# Antibody Fv mutations at the interface with holo-[acyl-carrier-protein] synthase

The target was holo-[acyl-carrier-protein] synthase from a Marinimicrobia bacterium.

Target sequence: MISVGTDIVKVSRIKKLLNNERFIHRVYSKKEIDYCLSRPYPELSFSGKFAGKEAVKKALYSSGRIKYIPTFKSIQILNKKDFSPFVEIDITGFYQNIVFYISVSHEKNYAIAFVHADIN

Starting Fv, numbered sequentially along each chain: VH: EVQLVQSGAEVKKPGSSVKVSCKASGGSFSKYAISWVRQAPGQGLEWMGGYFPQYDTANYAQKFQGRVTITADESTSTAYMELSSLRSEDTAVYYCARGGDDNSDDNTSRAGIFAYWGQGTLVTVSS VL: DIQMTQSPSSLSASVGDRVTITCRASQSVISYLNWYQQKPGKAPKLLIYDASKLQSGVPSRFSGSGSGTDFTLTISSLQPEDFATYYCQQLFSFPHTFGQGTKLEIK

Every structure and outcome below was computed as a prediction, and none was measured in a laboratory.

## Light-chain aromatics and the CDR-H2 loop

In the first step, heavy-chain Ala111→Gly + light-chain Phe92→Tyr left the Fv a much weaker predicted binder than the template, the best design so far. Ala111 had only grazed target Ser38, whereas Phe92 had rested against target Ile24 and Leu37. The variant could not be placed reliably. A hydroxyl may have suited that nonpolar patch poorly, although glycine could also have loosened CDR-H3.

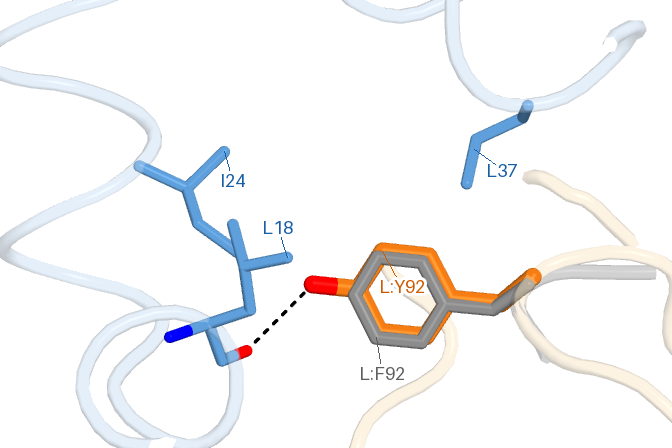
Light-chain Phe92→Tyr with target Leu18, Ile24 and Leu37; close-ups show the old side chain in gray, the new in orange and target residues in blue. Each close-up shows one of several predicted models, with close polar atoms joined by dashes; the text goes by what most predictions agree on, which may be fewer bonds.

The predicted effect of light-chain Tyr32→Lys + Phe92→His on binding was strongly unfavorable. Tyr32 had covered target Ile33 and Leu37 while hydrogen-bonding to Asp34. No dependable arrangement emerged, plausibly because both replacements brought polar groups to a hydrophobic surface.

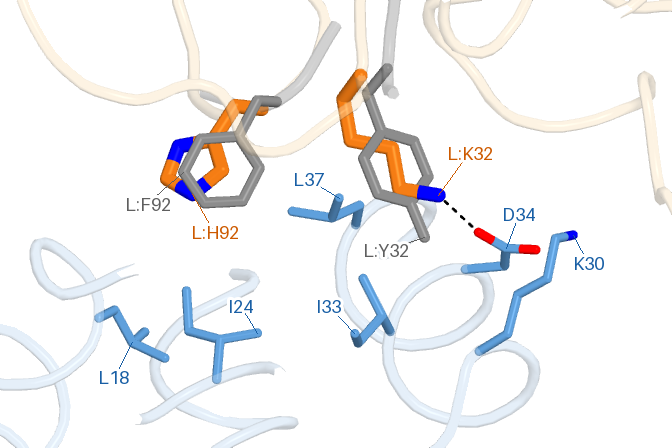
Light-chain Tyr32→Lys + Phe92→His with target Ile24, Ile33, Asp34 and Leu37.

Heavy-chain Phe52→Ser yielded an Fv expected to grip the target about as firmly as the template. The CDR-H2 ring had lain against target Pro40, while serine made no consistent contact and the Fv sat in a different orientation. The ring therefore appeared dispensable, though the shift complicated the comparison. The starting design remained the template.

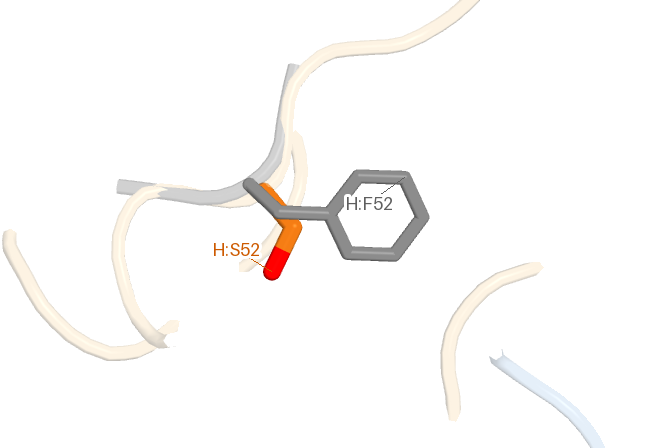
Heavy-chain Phe52→Ser, with the old binder laid onto the new pose and no target residue close enough to draw.

For the heavy-chain Thr57→Leu + light-chain Tyr32→Thr variant, modelled binding was far worse, and its placement was uncertain. Thr57 had touched target Pro40 and hydrogen-bonded to Tyr41. Leucine was bulkier and lacked the hydroxyl, while threonine at light-chain position 32 was probably too short to span target Ile33, Asp34 and Leu37. Either could have been responsible.

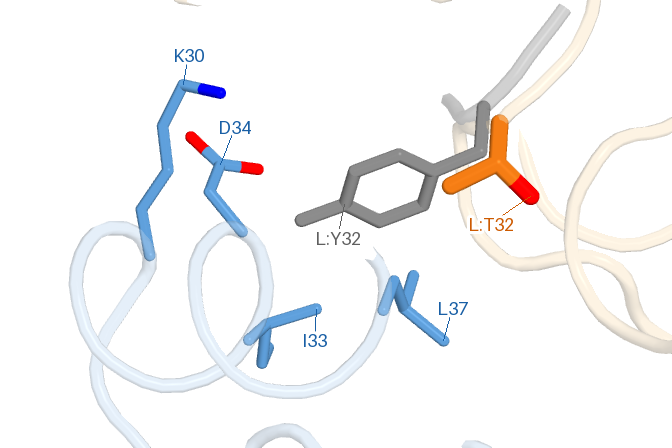
Light-chain Tyr32→Thr with target Lys30, Ile33, Asp34 and Leu37.

With heavy-chain Ala58→Gly + light-chain Phe92→Leu, the predicted association deteriorated sharply, leaving no trustworthy complex. Ala58 had merely brushed target Tyr41. Leucine kept position 92 nonpolar, so target Ile24 and Leu37 may have favored the shape of phenylalanine, but Phe92 was never changed alone.

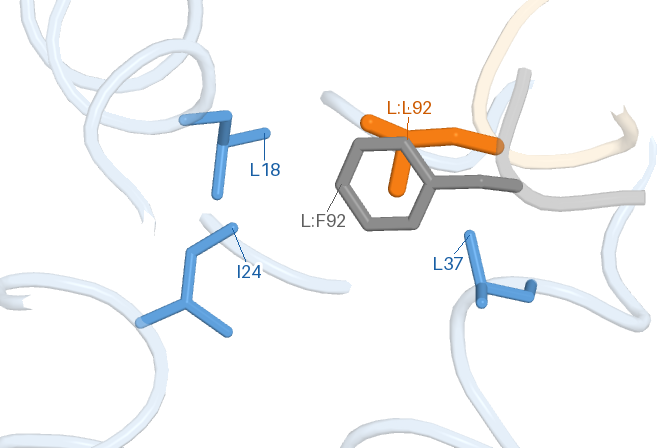
Light-chain Phe92→Leu with target Leu18, Ile24 and Leu37.

## CDR-H1, CDR-H3 and the light-chain edge

The interaction made by the heavy-chain Lys31→Ile + Asp106→Ile variant gained predicted strength over the template. Neither original residue had held a stable contact. Ile106 in CDR-H3 now nestled against target Asn79, Lys80, Lys81 and Phe83, while Ile31 in CDR-H1 lightly touched Arg39, Lys81 and Phe83. Heavy-chain Asp105 also formed a salt bridge with target Lys31, and heavy-chain Asn107 reached target Lys31 and Leu78.

The aromatic ring and the lysines' aliphatic stems probably offered a good surface for isoleucine, although the two mutations were not tested separately. This variant became the template.

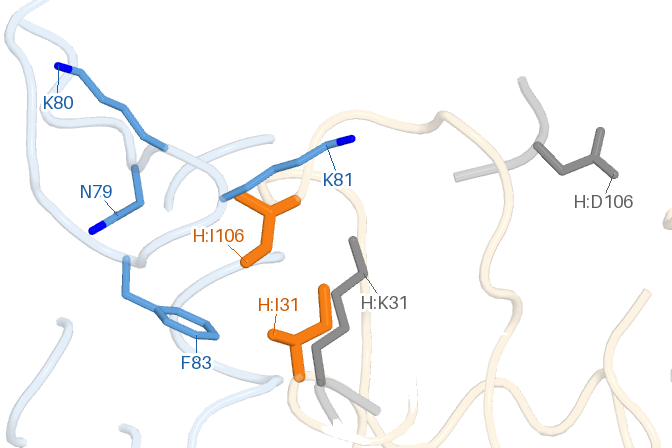
Heavy-chain Lys31→Ile + Asp106→Ile with target Asn79, Lys80, Lys81 and Phe83, the old binder laid onto the new pose.

Heavy-chain Ile31→Met + Thr57→Pro made the Fv a far weaker predicted binder, with no well-defined position on the target. Ile31 had been peripheral, and Thr57 in this template contacted only target Pro40. Proline may have distorted the CDR-H2 backbone, though a contribution from methionine could not be excluded.

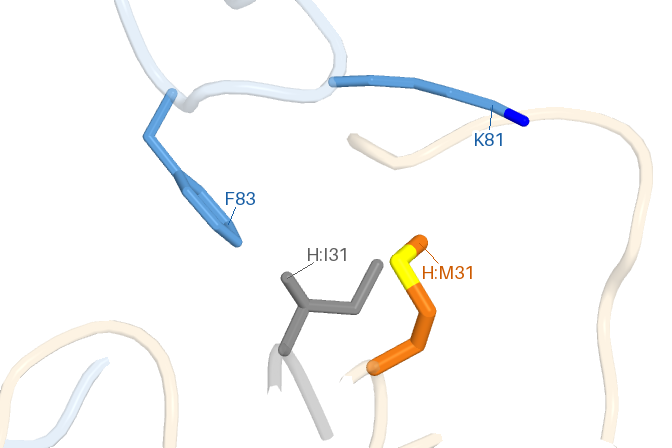
Heavy-chain Ile31→Met with target Lys81 and Phe83.

The computed effect of heavy-chain Ile31→Trp + light-chain Asp50→Thr on binding was highly unfavorable, and no reliable complex was obtained. Threonine removed the charge behind the salt bridge from Asp50 in CDR-L2 to target Lys30. Tryptophan may also have been too large beside target Lys81 and Phe83.

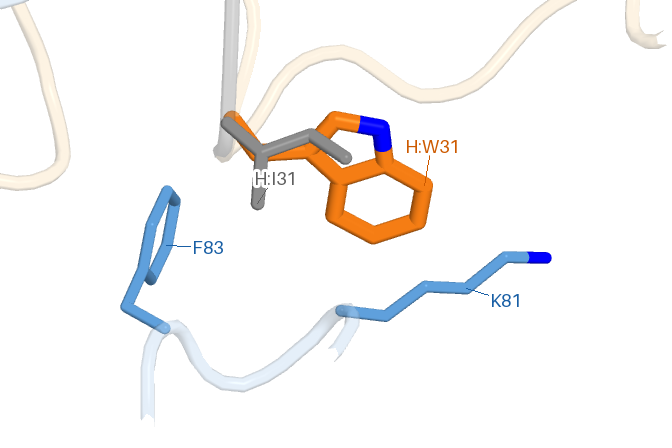
Heavy-chain Ile31→Trp with target Lys81 and Phe83, the variant laid onto the earlier design's pose.

Heavy-chain Ser109→Thr + light-chain Ile30→Arg produced an Fv predicted to hold the target much less firmly. Ser109 had skimmed target Asp34, Tyr35 and Ser38, and Ile30 had packed against Glu21 and Ile24. Arginine might have paired with Glu21, but the variant found no convincing placement. Lost nonpolar packing or crowding by the branched threonine were both possible causes.

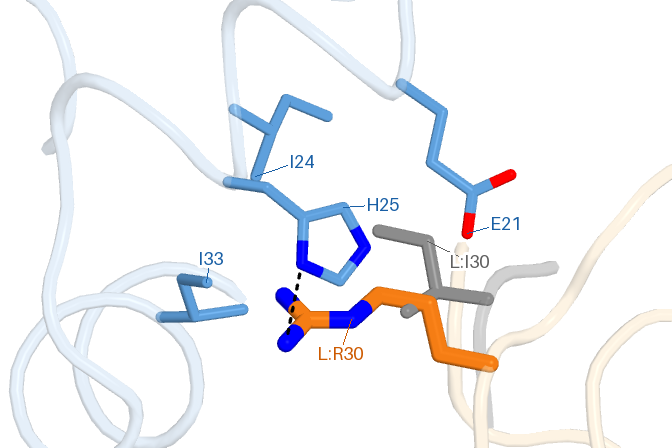
Light-chain Ile30→Arg with target Glu21, Ile24, His25 and Ile33.

For the heavy-chain Asn107→Leu + light-chain Ser28→Glu variant, the interface was predicted to bind far worse, and its geometry was unresolved. Asn107 had lain against target Lys31 and Leu78 and hydrogen-bonded to the Asn79 backbone, a bond that a leucine side chain could not make. Ser28 had hydrogen-bonded to target Glu21, which would probably repel a glutamate. The template carrying both isoleucines was retained.

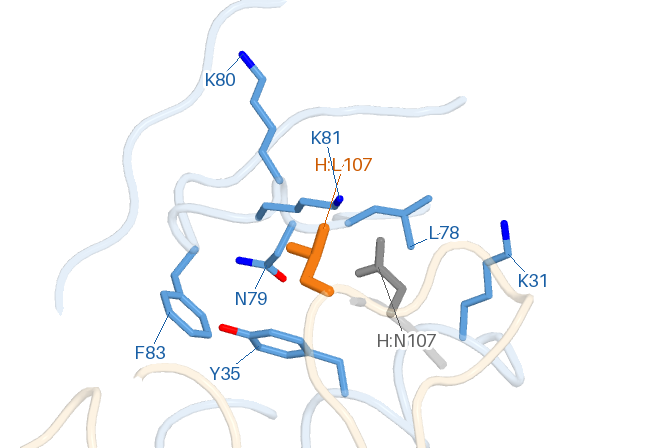
Heavy-chain Asn107→Leu with target Lys31, Leu78 and Asn79, the variant laid onto the earlier design's pose.

## The target's Arg39 loop and adjoining helix

With heavy-chain Tyr55→Glu, the modelled association improved greatly. Tyr55 had hydrogen-bonded to target Arg39 in the starting design, but in the template it touched only Pro40. Glutamate kept that packing and added a salt bridge to Arg39. Elsewhere, heavy-chain Asp102 gained a backbone hydrogen bond with target Lys81 and heavy-chain Thr108 met target Lys31, while light-chain Ile30 lost contact with target Ile24.

The gain belonged to this single mutation, and charge complementarity with Arg39 was its likeliest source. The variant became the template.

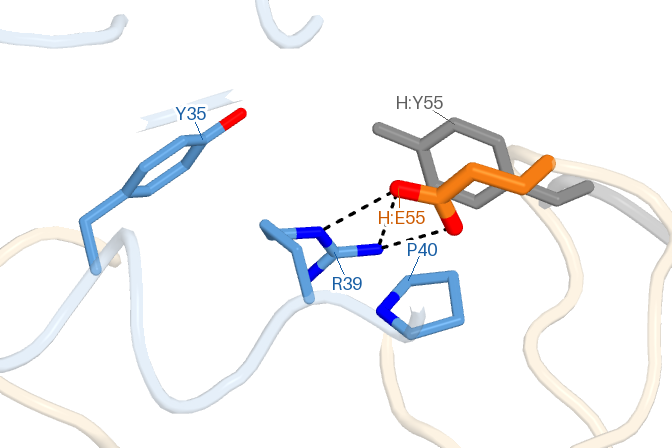
Heavy-chain Tyr55→Glu with target Tyr35, Arg39 and Pro40.

The interaction made by the light-chain Tyr32→Phe variant lost predicted strength against the template. Phenylalanine preserved the packing on target Ile33 and Leu37, but the hydrogen bond to Asp34 disappeared. Because only a hydroxyl had been removed, that bond appeared to matter in its own right.

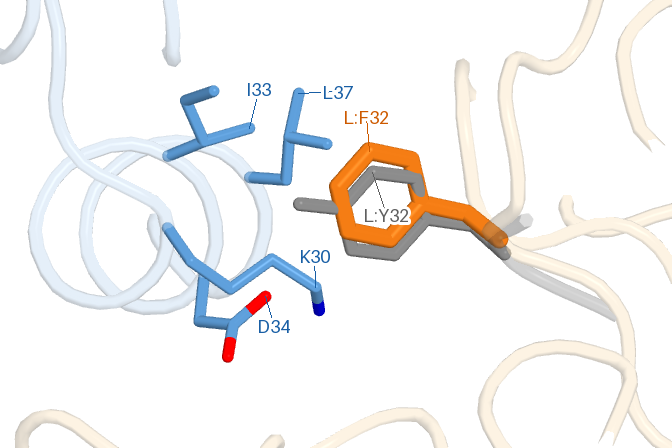
Light-chain Tyr32→Phe with target Lys30, Ile33, Asp34 and Leu37.

Heavy-chain Phe52→Ser + Gln54→Arg left the Fv about as good a predicted binder as the template. Serine kept the contact with target Pro40 but gave up Arg39, and arginine lay on target Phe83 as glutamine had. Hydrogen bonds appeared between heavy-chain Thr57 and target Tyr41 and, through the backbone, between heavy-chain Ser109 and target Asp34. Packing by heavy-chain Thr108 on target Lys31 and light-chain Phe92 on target Ile24 was lost. The changes seemed to cancel, and the template was kept.

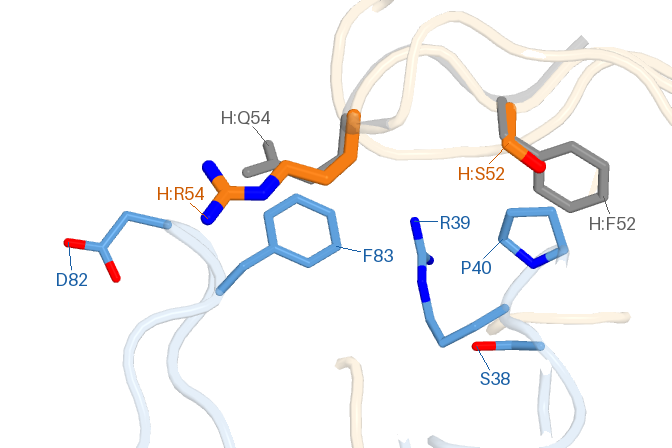
Heavy-chain Phe52→Ser + Gln54→Arg with target Arg39, Pro40, Asp82 and Phe83.

The predicted effect of heavy-chain Gln54→Tyr + Thr57→Ala on binding was favorable. Tyr54 set an aromatic ring against target Phe83, and Ala57 touched Tyr41 as well as Pro40. Backbone hydrogen bonds formed between heavy-chain Ser104 and target Lys81 and between heavy-chain Ser109 and target Asp34, which light-chain Tyr32 now also packed against. The salt bridge from heavy-chain Asp105 to target Lys31 was lost, as were the same Thr108 and Phe92 contacts as in the preceding step.

Aromatic packing and a closer fit by the small alanine were plausible explanations, but neither was isolated. Both mutations entered the template.

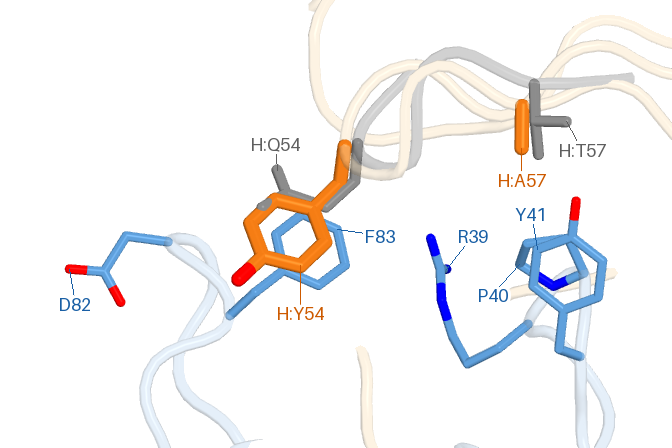
Heavy-chain Gln54→Tyr + Thr57→Ala with target Arg39, Pro40, Tyr41 and Phe83.

Heavy-chain Tyr32→Asn + Phe52→Ile gave an Fv expected to grip far less firmly, with no dependable placement. This Tyr32, in CDR-H1, had only grazed target Lys81, while Phe52 had covered Arg39 and Pro40. Since serine had been tolerated at position 52, the lost contacts explained little. Isoleucine's branching or a loss of internal support for CDR-H1 may have been involved.

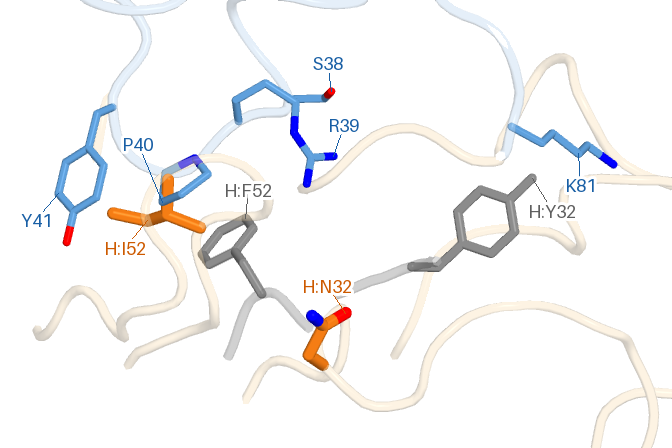
Heavy-chain Tyr32→Asn + Phe52→Ile with target Arg39, Pro40 and Lys81, the variant laid onto the earlier design's pose.

## Preferences of the target surface

The best design carried heavy-chain Lys31→Ile + Gln54→Tyr + Tyr55→Glu + Thr57→Ala + Asp106→Ile, with the light chain unchanged. It was predicted to bind far better than the starting Fv, and its interface was modelled with confidence.

Best design: VH: EVQLVQSGAEVKKPGSSVKVSCKASGGSFSIYAISWVRQAPGQGLEWMGGYFPYEDAANYAQKFQGRVTITADESTSTAYMELSSLRSEDTAVYYCARGGDDNSDINTSRAGIFAYWGQGTLVTVSS VL: DIQMTQSPSSLSASVGDRVTITCRASQSVISYLNWYQQKPGKAPKLLIYDASKLQSGVPSRFSGSGSGTDFTLTISSLQPEDFATYYCQQLFSFPHTFGQGTKLEIK

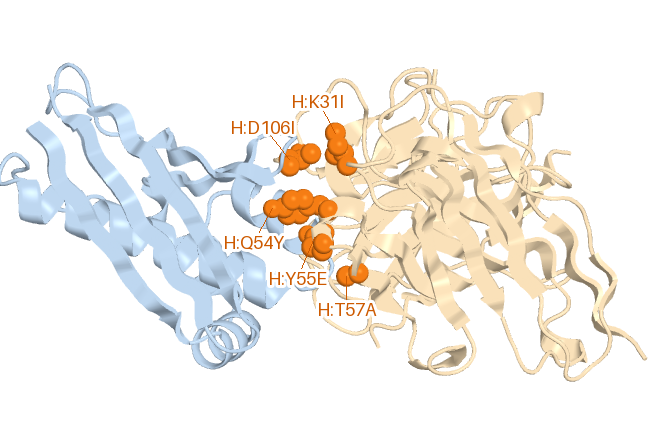
The whole final complex, with the target in pale blue, the binder in pale orange and side chains differing from the start as orange spheres.

The predictions most clearly favored glutamate at heavy-chain position 55, opposite target Arg39, and tyrosine at light-chain position 32, with its ring on target Ile33 and Leu37 and its hydroxyl on Asp34. Paired mutations also supported isoleucines at heavy-chain positions 31 and 106 and tyrosine at 54 around target Lys81 and Phe83, with a small residue at 57 beside Pro40 and Tyr41. Heavy-chain position 52 tolerated serine.

Less directly, the predictions favored keeping light-chain Phe92 on target Leu37, light-chain Ser28 and Ile30 by target Glu21, light-chain Asp50 opposite target Lys30, and heavy-chain Asn107 on the target Asn79 backbone. They argued against removing these hydrogen-bonding or charged groups, placing an acid beside target Glu21, making the nonpolar light-chain contacts polar, or putting leucine or proline at heavy-chain position 57. Apart from the light-chain Tyr32 hydroxyl, each of these cautions rested on paired mutations and remained tentative.